A tryptophan sits in one of the helices of Ycf54, the target protein, in a site that also includes a lysine, a leucine and an arginine, a short loop just beyond them, and a separate stretch rich in glutamates. The binder is an antibody Fv with a heavy and a light chain. All structures and binding outcomes here are computed predictions, and none is measured in an experiment.

Target sequence: MDTPKCLTTYYFILASSDFLLVTEPVEEILRERVQHYRRIKKSTNFWLIRSPKFMESNQLVDLRGKVSKDCSAVVSLDKSFITWLKLRLNNVAVGSFVAPTDDITSPLASNFMV

Starting antibody: VH: QVQLQESGPGLVKPSETLSLTCTVSGFSIKRAEWHWVRQAPGKGLEWLGVIDPLGDSMYNTPFTSRLTISVDTSKNQFSLKLSSVTAADTAVYYCARQRGSYLDHWGQGTLVTVSS VL: EIVLTQSPDFQSVTPKEKVTITCRASQSVGSRLHWYQQKPDQSPKLLIKHASTLQSGIPSRFSGSGSGTDFTLTINSLEAEDAATYYCQQTSFESITFGQGTKLEIK

Predicted complex (target, then binder):
Amino acid sequence: MDTPKCLTTYYFILASSDFLLVTEPVEEILRERVQHYRRIKKSTNFWLIRSPKFMESNQLVDLRGKVSKDCSAVVSLDKSFITWLKLRLNNVAVGSFVAPTDDITSPLASNFMV
Amino acid sequence: QVQLQESGPGLVKPSETLSLTCTVSGFSIKRAEWHWVRQAPGKGLEWLGVIDPLGDSMYNTPFTSRLTISVDTSKNQFSLKLSSVTAADTAVYYCARQRGSYLDHWGQGTLVTVSS
Amino acid sequence: EIVLTQSPDFQSVTPKEKVTITCRASQSVGSRLHWYQQKPDQSPKLLIKHASTLQSGIPSRFSGSGSGTDFTLTINSLEAEDAATYYCQQTSFESITFGQGTKLEIK
């Protein structure tokens, strides 16, 4: 997903990696959603990103101050999907960013080495 | 202990707007997500929508054009407005608190009848 | 839309007997399936969350099992107070849906 000439708005939920991967294992929700999309022949438009690089952006400085732990995000082009996840999962932060920009060149990039 | 109480007119004329308020006591509305569910006489439960303390909401698909849910954190209340009602909207309306992904506390319900 | 189909729609049961109610989802909902009890003229009450976890304050004669598409609510040794309508609910997708309900009456 590399469209360097088009600006795209990405929506996300964000929480500690422990919350999203262990306490409320969001992967189960995403797996069921992938199966549903396959049944209705819809391409997936969401991604789970551990330690997302976009959090380093000046667009998100206010949100960065509220999350001090290792964090993970679910990112999507679909605002309704992200709103649903927020409403489904207690205590997650939400936001959006525009990419690609000088500030965020790779919207789905991760700092997680493994 | 948390209590939820629905209030509003019990009779609404066709084509008008149904308006209900849920008052939350014993718990801060800022600490959960809040739902409306209805039940037509003799029928099952139908989910209408949800709102969070920041005012973000999501509605059941058939209602997206007619339904508005709003929250007033200063009054510890959230509300429902359903426009262009018909007899099919006659139901008991419940408000409910979300915990995790389930609804652990419900109001007593209020019957709203849509009739000339 | 995810359709939840409960079976049976209605069952007349004798006290102390075991009762089983099923809920089938039109596609997998994982473990995001919850059970509610609604007694006549009352609001629904949460019984089981996440398919098998008993809500605090609910008698241990209630249990739930299943995952994916097939789920079961079991009442071991039915009590008279268990006469009610039971609903399953899924929360895996944007639109929350309920099953059509199963009404239990005491013989």

Numbering runs sequentially along each chain and follows no antibody scheme. Antibody residues are marked heavy or light, and all others belong to the target.

At the start, heavy Met58 and light Glu94 rest against that tryptophan, Trp84. Heavy Asp52 and heavy Asp56 form salt bridges with Lys86, while light Arg32 pairs with Glu24 and Glu28. Each design is made from the best sequence so far, called the parent sequence, and compared with it.

## Design 1: heavy E33N

From what the model says, heavy E33N likely enhances binding. In CDR-H1, heavy Glu33 only grazes Leu87 and Asn90, whereas the asparagine forms a hydrogen bond to the backbone of Leu87. An amide can donate a hydrogen bond to a backbone carbonyl and a charged carboxylate cannot, which probably explains the gain. The change is carried forward.

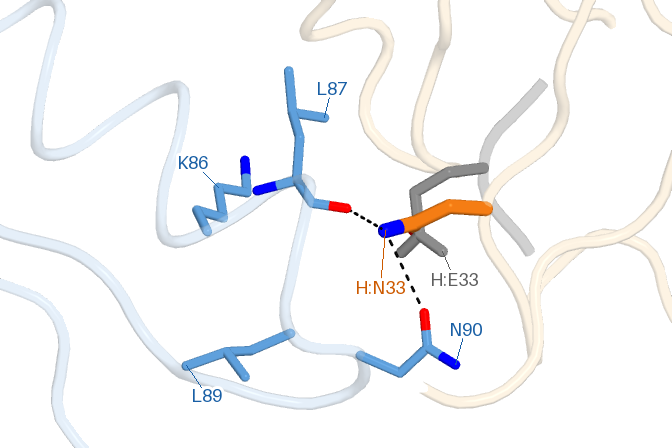
Heavy E33N, with the old side chain in gray, the new one in orange, and target residues Lys86, Leu87, Leu89 and Asn90 in blue. Here and below, any dashes link polar atoms that lie close in one sampled model; the discussion ignores those that don't recur across predictions.

## Design 2: heavy S57T, light S31T/R32Y/S92G

With heavy S57T and light S31T/R32Y/S92G in place, predicted binding stays about level. Light Tyr32 gives up the arginine's salt bridges and lies against Pro25, Val26 and Ile29. Light Thr31 keeps the serine's hydrogen bonds to Glu28 and adds packing there, while heavy 57 and light 92 remain marginal. New packing may roughly repay the lost charge pairing. The parent sequence is kept.

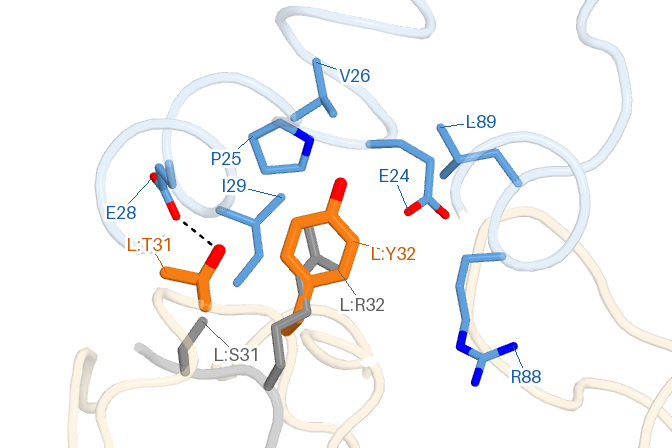
Light S31T/R32Y near target residues Glu24, Pro25, Val26, Glu28 and Ile29.

## Design 3: light R32Y

According to the prediction, the light R32Y variant binds about as well as the parent sequence. The arginine in CDR-L1 pairs with Glu24 and Glu28, but it also sits near the positive Arg88. Tyrosine removes attraction and repulsion together and packs against Glu28, Ile29 and Arg88. Elsewhere, heavy Met58 gains contact with Leu87 and light Phe93 loses its backbone hydrogen bond to Trp84. The trade appears even, and the change is not adopted.

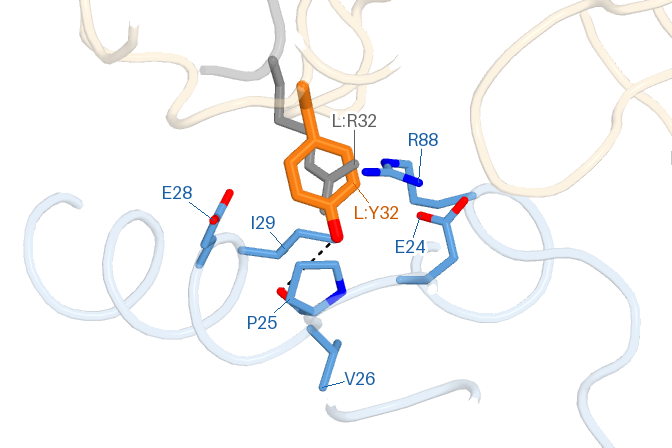
Light R32Y among target residues Glu24, Glu28, Ile29 and Arg88.

## Design 4: heavy G100K

The heavy G100K change leaves predicted affinity essentially intact. The glycine in CDR-H3 lightly brushes Glu24, Arg88 and Asn90, and the lysine reaches Glu24 to form a salt bridge. Charged groups must shed water to pair, and a long side chain loses freedom when pinned, so those costs may cancel the benefit. The parent sequence stands.

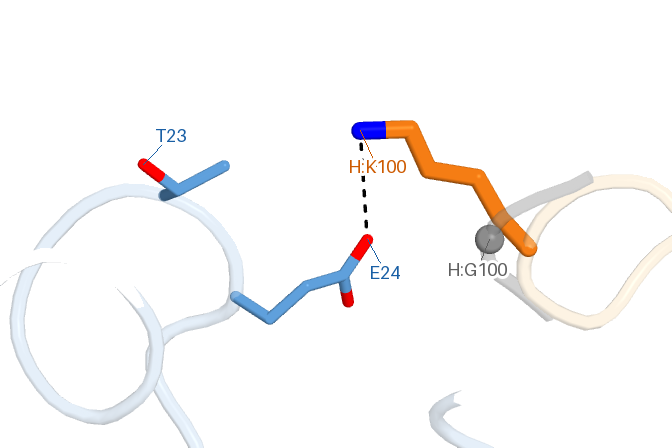
Heavy G100K beside target residues Thr23 and Glu24.

## Design 5: heavy N33G

When heavy N33G is applied, binding is expected to weaken. The model cannot place this variant reliably, so there are no new contacts to read. Glycine lacks the amide that can bond to the Leu87 backbone, and it may also loosen CDR-H1. Heavy Asn33 stays.

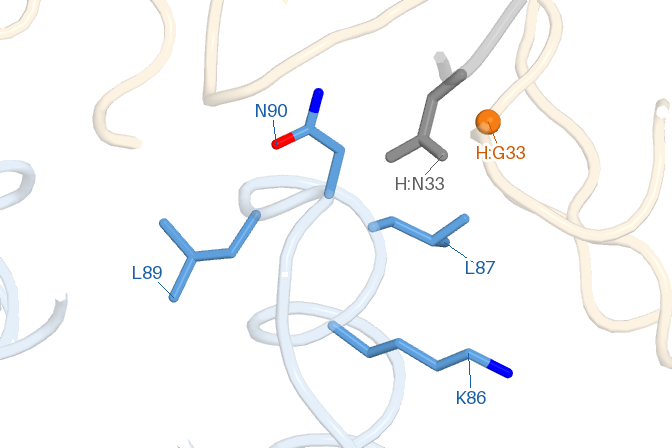
Heavy N33G with target residues Lys86, Leu87, Leu89 and Asn90.

## Design 6: light V29Y

Should light V29Y be made, recognition of the target is predicted to continue much as before. The valine in CDR-L1 has no consistent contact with the target. Tyrosine reaches Glu32, but light Ser28 loses its hydrogen bond to that same residue, so one contact seems to replace another. The change is set aside.

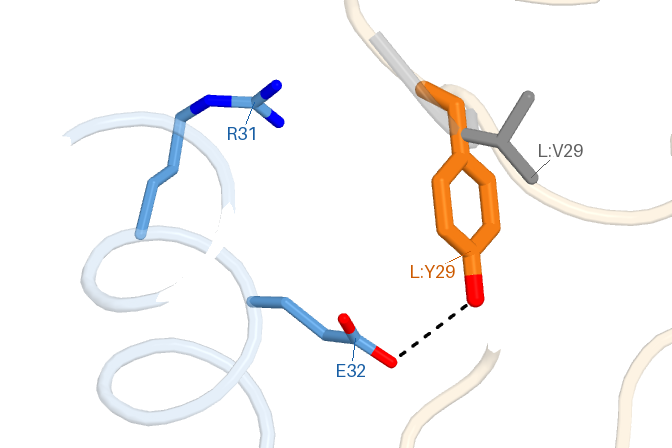
Light V29Y near target residues Arg31 and Glu32, with the old binder laid onto the new pose.

## Design 7: light V29Q

The model suggests that light V29Q likely diminishes binding. No dependable bound arrangement emerges, and since the valine has no steady target contact to lose, contacts do not explain the result. Perhaps the loop needs a largely hydrophobic residue here to hold its shape, a role that valine and tyrosine could fill better than glutamine. The valine remains.

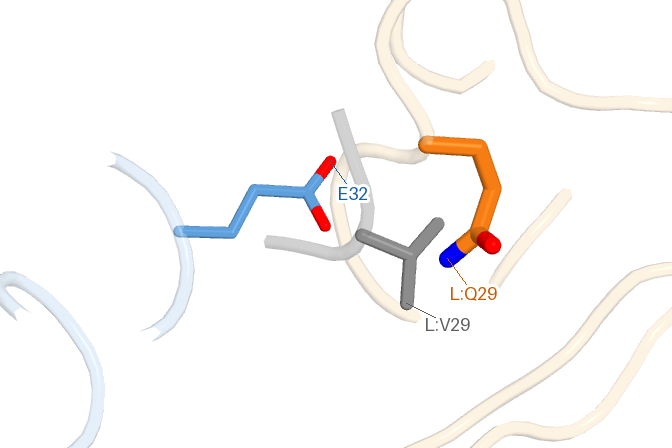
Light V29Q near target residue Glu32.

## Design 8: heavy S57I/G100D, light G30R/R32S

With heavy S57I/G100D and light G30R/R32S in place, computed binding falls sharply. The variant's position on the target is uncertain. In the parent sequence, light Arg32 makes salt bridges and packs against Ile29, while the other changed residues scarcely meet the target. Serine probably cannot replace those contacts as tyrosine does, and heavy Asp100 could repel Glu24, but no single change can be blamed. None is kept.

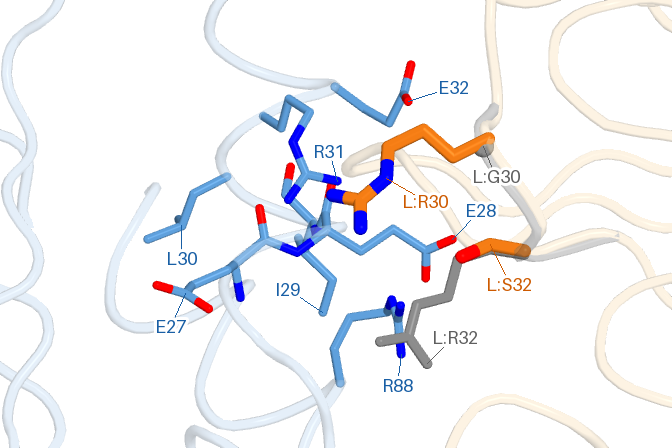
Light G30R/R32S near target residues Glu28, Ile29, Arg31, Glu32 and Arg88, with the variant laid onto the earlier design's pose.

## Design 9: light T91V

According to the prediction, the light T91V variant binds better than the parent sequence. The local contacts do not explain this: the threonine's backbone bonds to Arg88, whereas the valine hardly touches it. Elsewhere, heavy Asp56 gains packing with Thr83, heavy Met58 with Arg88 and light Arg32 with Pro25, while light Phe93 and light Glu94 each give up an interaction with Trp84. Replacing a hydroxyl with a methyl group may let CDR-L3 settle differently. The change joins the parent sequence.

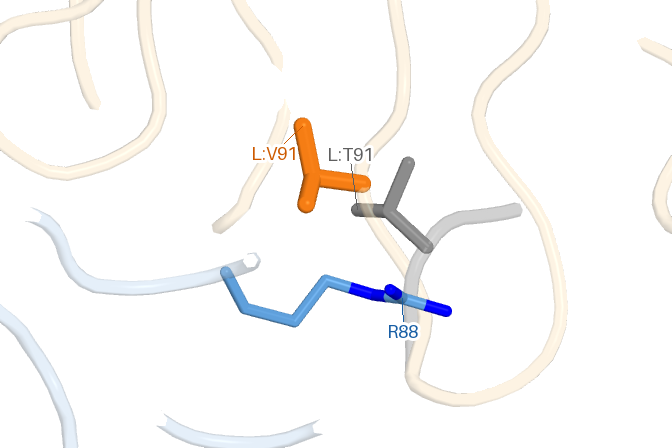
Light T91V beside target residue Arg88.

## Design 10: heavy D56Q/Q98S, light H50D/F93D

Together, heavy D56Q/Q98S and light H50D/F93D severely compromise predicted affinity. The model finds no convincing complex, but each replaced residue has a job in the parent sequence. Heavy Asp56 pairs with Lys86, heavy Gln98 bonds to the backbone of Leu87 and Arg88, light His50 bonds to Glu24, and light Phe93 lies against Arg33, Phe81 and Trp84. The changes plausibly strip away several anchors while putting a negative charge beside Glu24. All are discarded.

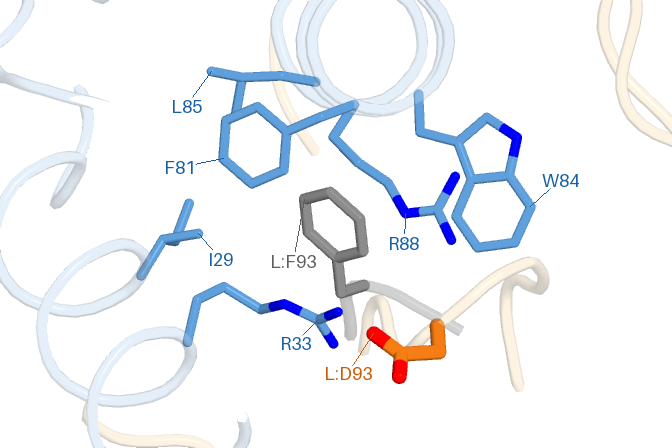
Light F93D near target residues Arg33, Phe81, Trp84 and Arg88, with the variant laid onto the earlier design's pose.

## Design 11: light S92L

When light S92L is applied, modelled binding strengthens greatly. The serine in CDR-L3 offers only a backbone hydrogen bond to Arg88. Leucine keeps it and also fits against Glu28, Ile29 and Glu32 along one face of a helix. Glutamates have nonpolar stems, so even this acidic patch can offer a hydrophobic surface, and covering it probably drives the gain.

Nearby, light Val91 gains a backbone bond to Arg88 and light Arg32 moves its salt bridge from Glu28 to Glu24, although some packing with Pro25 and Arg88 is lost. The change is carried forward.

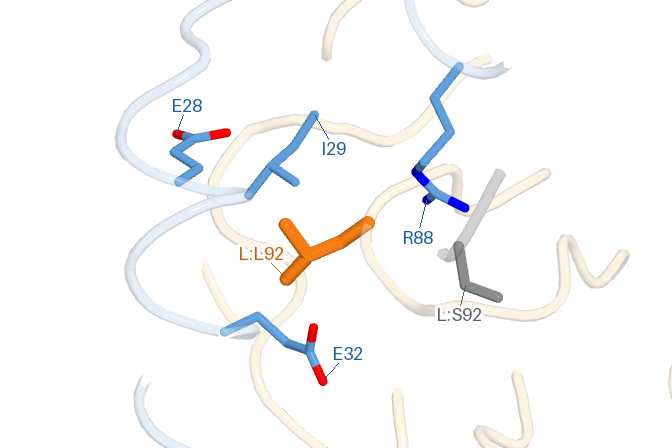
Light S92L with target residues Glu28, Ile29, Glu32 and Arg88.

## Design 12: heavy A32N/G100Y, light F93K/E94D

Should heavy A32N/G100Y and light F93K/E94D be made, recognition is predicted to deteriorate. Heavy Asn32 gains packing with Asn90, and light Asp94 preserves the salt bridge to Arg33. Heavy Tyr100 reaches Phe19, Thr23 and Glu24 but loses the glycine's backbone bond to Asn90. Light Lys93 pairs with Glu32 yet approaches the positive Arg39, and light His50 loses contacts with Thr23 and Glu24. The lost hydrogen bonds and added repulsion may outweigh the new contacts. The parent sequence is unchanged.

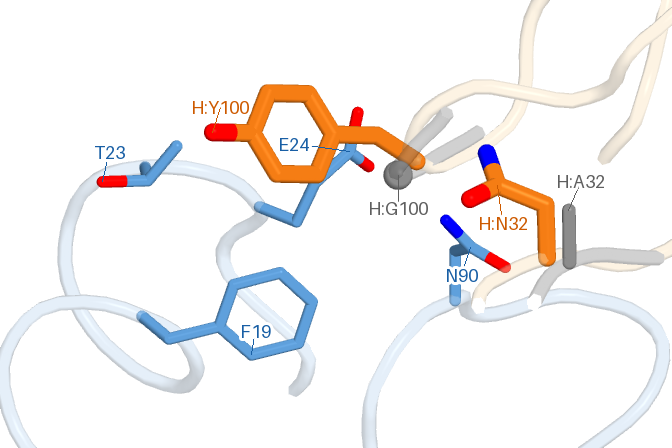
Heavy A32N/G100Y near target residues Phe19, Thr23, Glu24 and Asn90.

## Design 13: heavy A32T/S57L/Q98W, light L92R

From what the model says, heavy A32T/S57L/Q98W with light L92R likely diminishes binding a great deal. The antibody shifts on the target. Light Arg92 forms salt bridges with Glu28 and Glu32 but loses the leucine's contacts with Ile29 and Arg88. Heavy Trp98 retains only the bond to Leu87, and heavy Leu57 stays peripheral. Although heavy Thr32 bonds to Asn90, heavy positions 33, 98 and 100 all lose their backbone bonds to it. The new charge pairs apparently cannot repay this disruption, and the changes are dropped.

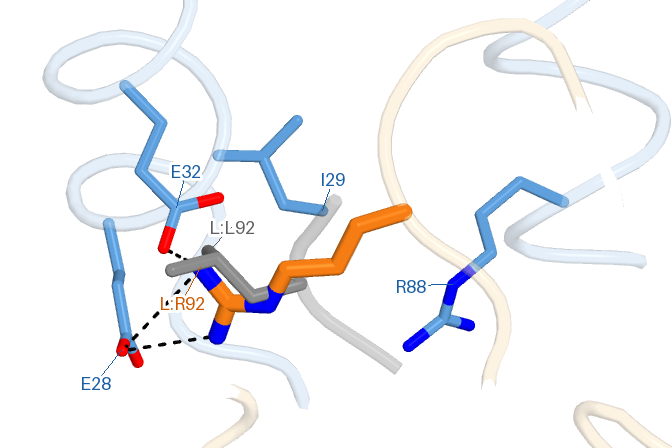
Light L92R with target residues Glu28, Ile29, Glu32 and Arg88.

## Design 14: heavy A32S/L54D/M58L, light R32Y

The combination of heavy A32S/L54D/M58L and light R32Y boosts predicted affinity. Heavy Ser32 forms a hydrogen bond to Asn90, which the alanine only skims. Heavy Asp54 replaces a leucine with no steady contact and joins the CDR-H2 aspartates around Lys86. Heavy Leu58 rests on Trp84, whereas the methionine lies against Leu87.

Light Tyr32 trades the salt bridge to Glu24 for a hydrogen bond and spreads across Glu24, Pro25, Glu28 and Ile29. The backbone of heavy Gly100 also gains a bond to Asn91. Light R32Y alone is neutral in an earlier parent sequence, but its share here is unknown, so the credit belongs to the group. All four changes are carried forward.

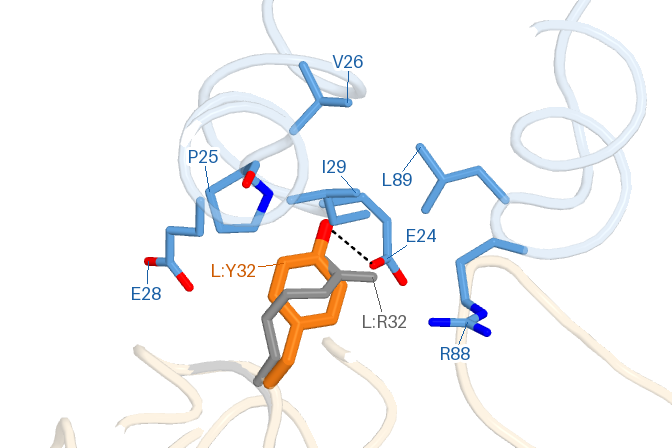
Light R32Y among target residues Glu24, Pro25, Glu28, Ile29 and Arg88.

## Design 15: heavy D52Y

With heavy D52Y in place, predicted binding falls steeply. The aspartate pairs with Lys86 and packs against Leu87, and with tyrosine the model no longer docks the antibody with confidence. Losing the charge and forcing a large ring into a close contact could both contribute. Heavy Asp52 is retained.

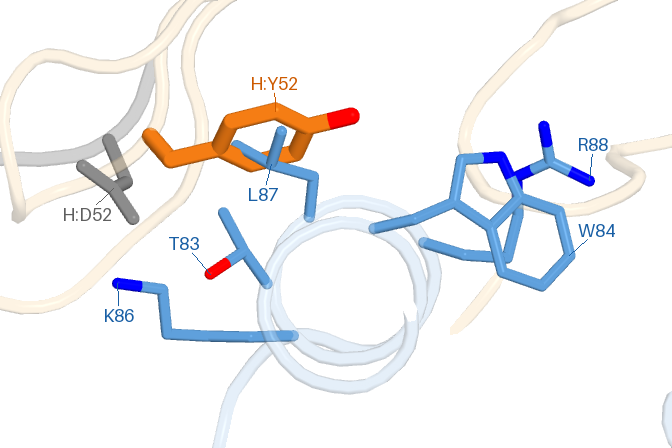
Heavy D52Y near target residues Thr83, Lys86 and Leu87, with the variant laid onto the earlier design's pose.

## Design 16: heavy S101R/Y102W, light Y32F/I96L

According to the prediction, the variant with heavy S101R/Y102W and light Y32F/I96L binds worse than the parent sequence. Heavy Arg101 replaces the serine's hydrogen bonds to Glu24 with a salt bridge but brings positive charge near Arg88. Light Phe32, lacking the hydroxyl, loses its bond to Glu24. Heavy 102 and light 96 go from faint contact to none that persists. Light Ser28 and light Phe93 gain contacts, but heavy Ser32 and heavy Asn33 lose hydrogen bonds around Asn90 and Lys86. A thinner hydrogen-bond network is a plausible cause, and the parent sequence is kept.

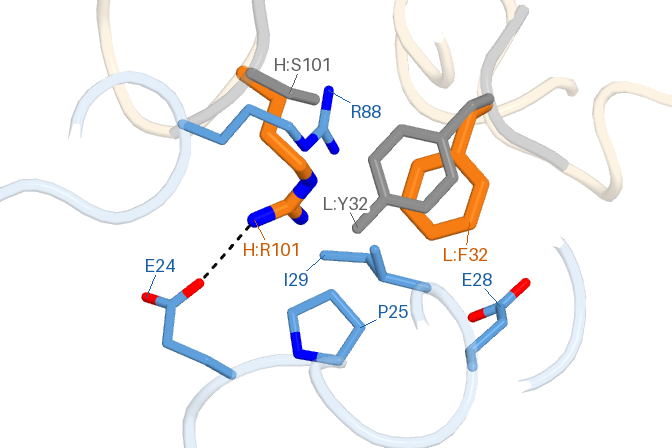
Heavy S101R and light Y32F near target residues Glu24, Pro25, Glu28, Ile29 and Arg88, with the old binder laid onto the new pose.

## The resulting antibody

Design 14 is the best overall, and it is predicted to bind far better than the starting antibody, with a confidently modelled interface. It carries heavy A32S/E33N/L54D/M58L and light R32Y/T91V/S92L.

Final sequence: VH: QVQLQESGPGLVKPSETLSLTCTVSGFSIKRSNWHWVRQAPGKGLEWLGVIDPDGDSLYNTPFTSRLTISVDTSKNQFSLKLSSVTAADTAVYYCARQRGSYLDHWGQGTLVTVSS VL: EIVLTQSPDFQSVTPKEKVTITCRASQSVGSYLHWYQQKPDQSPKLLIKHASTLQSGIPSRFSGSGSGTDFTLTINSLEAEDAATYYCQQVLFESITFGQGTKLEIK

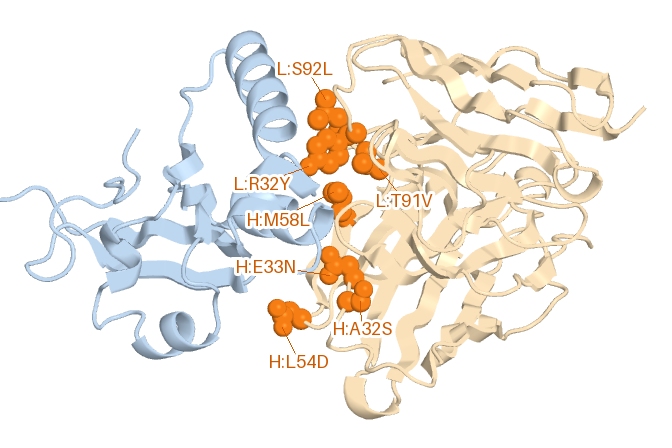
The whole final complex, with the target in pale blue, the binder in pale orange and the side chains that differ from the start as orange spheres.

## What Ycf54 wants from a binder

Along the target's stretch from Lys86 to Asn91, the predictions favor modestly sized residues that make hydrogen bonds, many involving backbone. Heavy Asn33 has the clearest support, and heavy Ser32, heavy Gln98 and heavy Gly100 complete the network. Lys86 suits acidic partners at heavy 52, 54 and 56, while Leu87 and Trp84 take hydrophobic contact from heavy Val50 and heavy Leu58.

On the light chain, the predictions favor valine at 91 and especially leucine at 92, which covers Glu28, Ile29 and Glu32 while the backbone of light 91 to 94 holds Arg88. Light 32 accepts arginine or tyrosine, and light 29 valine or tyrosine. In the final complex, Glu24 takes hydrogen bonds from heavy Ser101, light Tyr32 and light His50.

The changes to avoid on direct evidence are tyrosine at heavy 52, glycine at heavy 33 and glutamine at light 29. Grouped changes also caution, less certainly, against replacing heavy Gln98, putting charges at light 92 or 93, and adding positive charge near Arg88. An extra salt bridge does not guarantee better predicted binding, and the favored designs add contacts while preserving the hydrogen bonds around Leu87 and Asn90.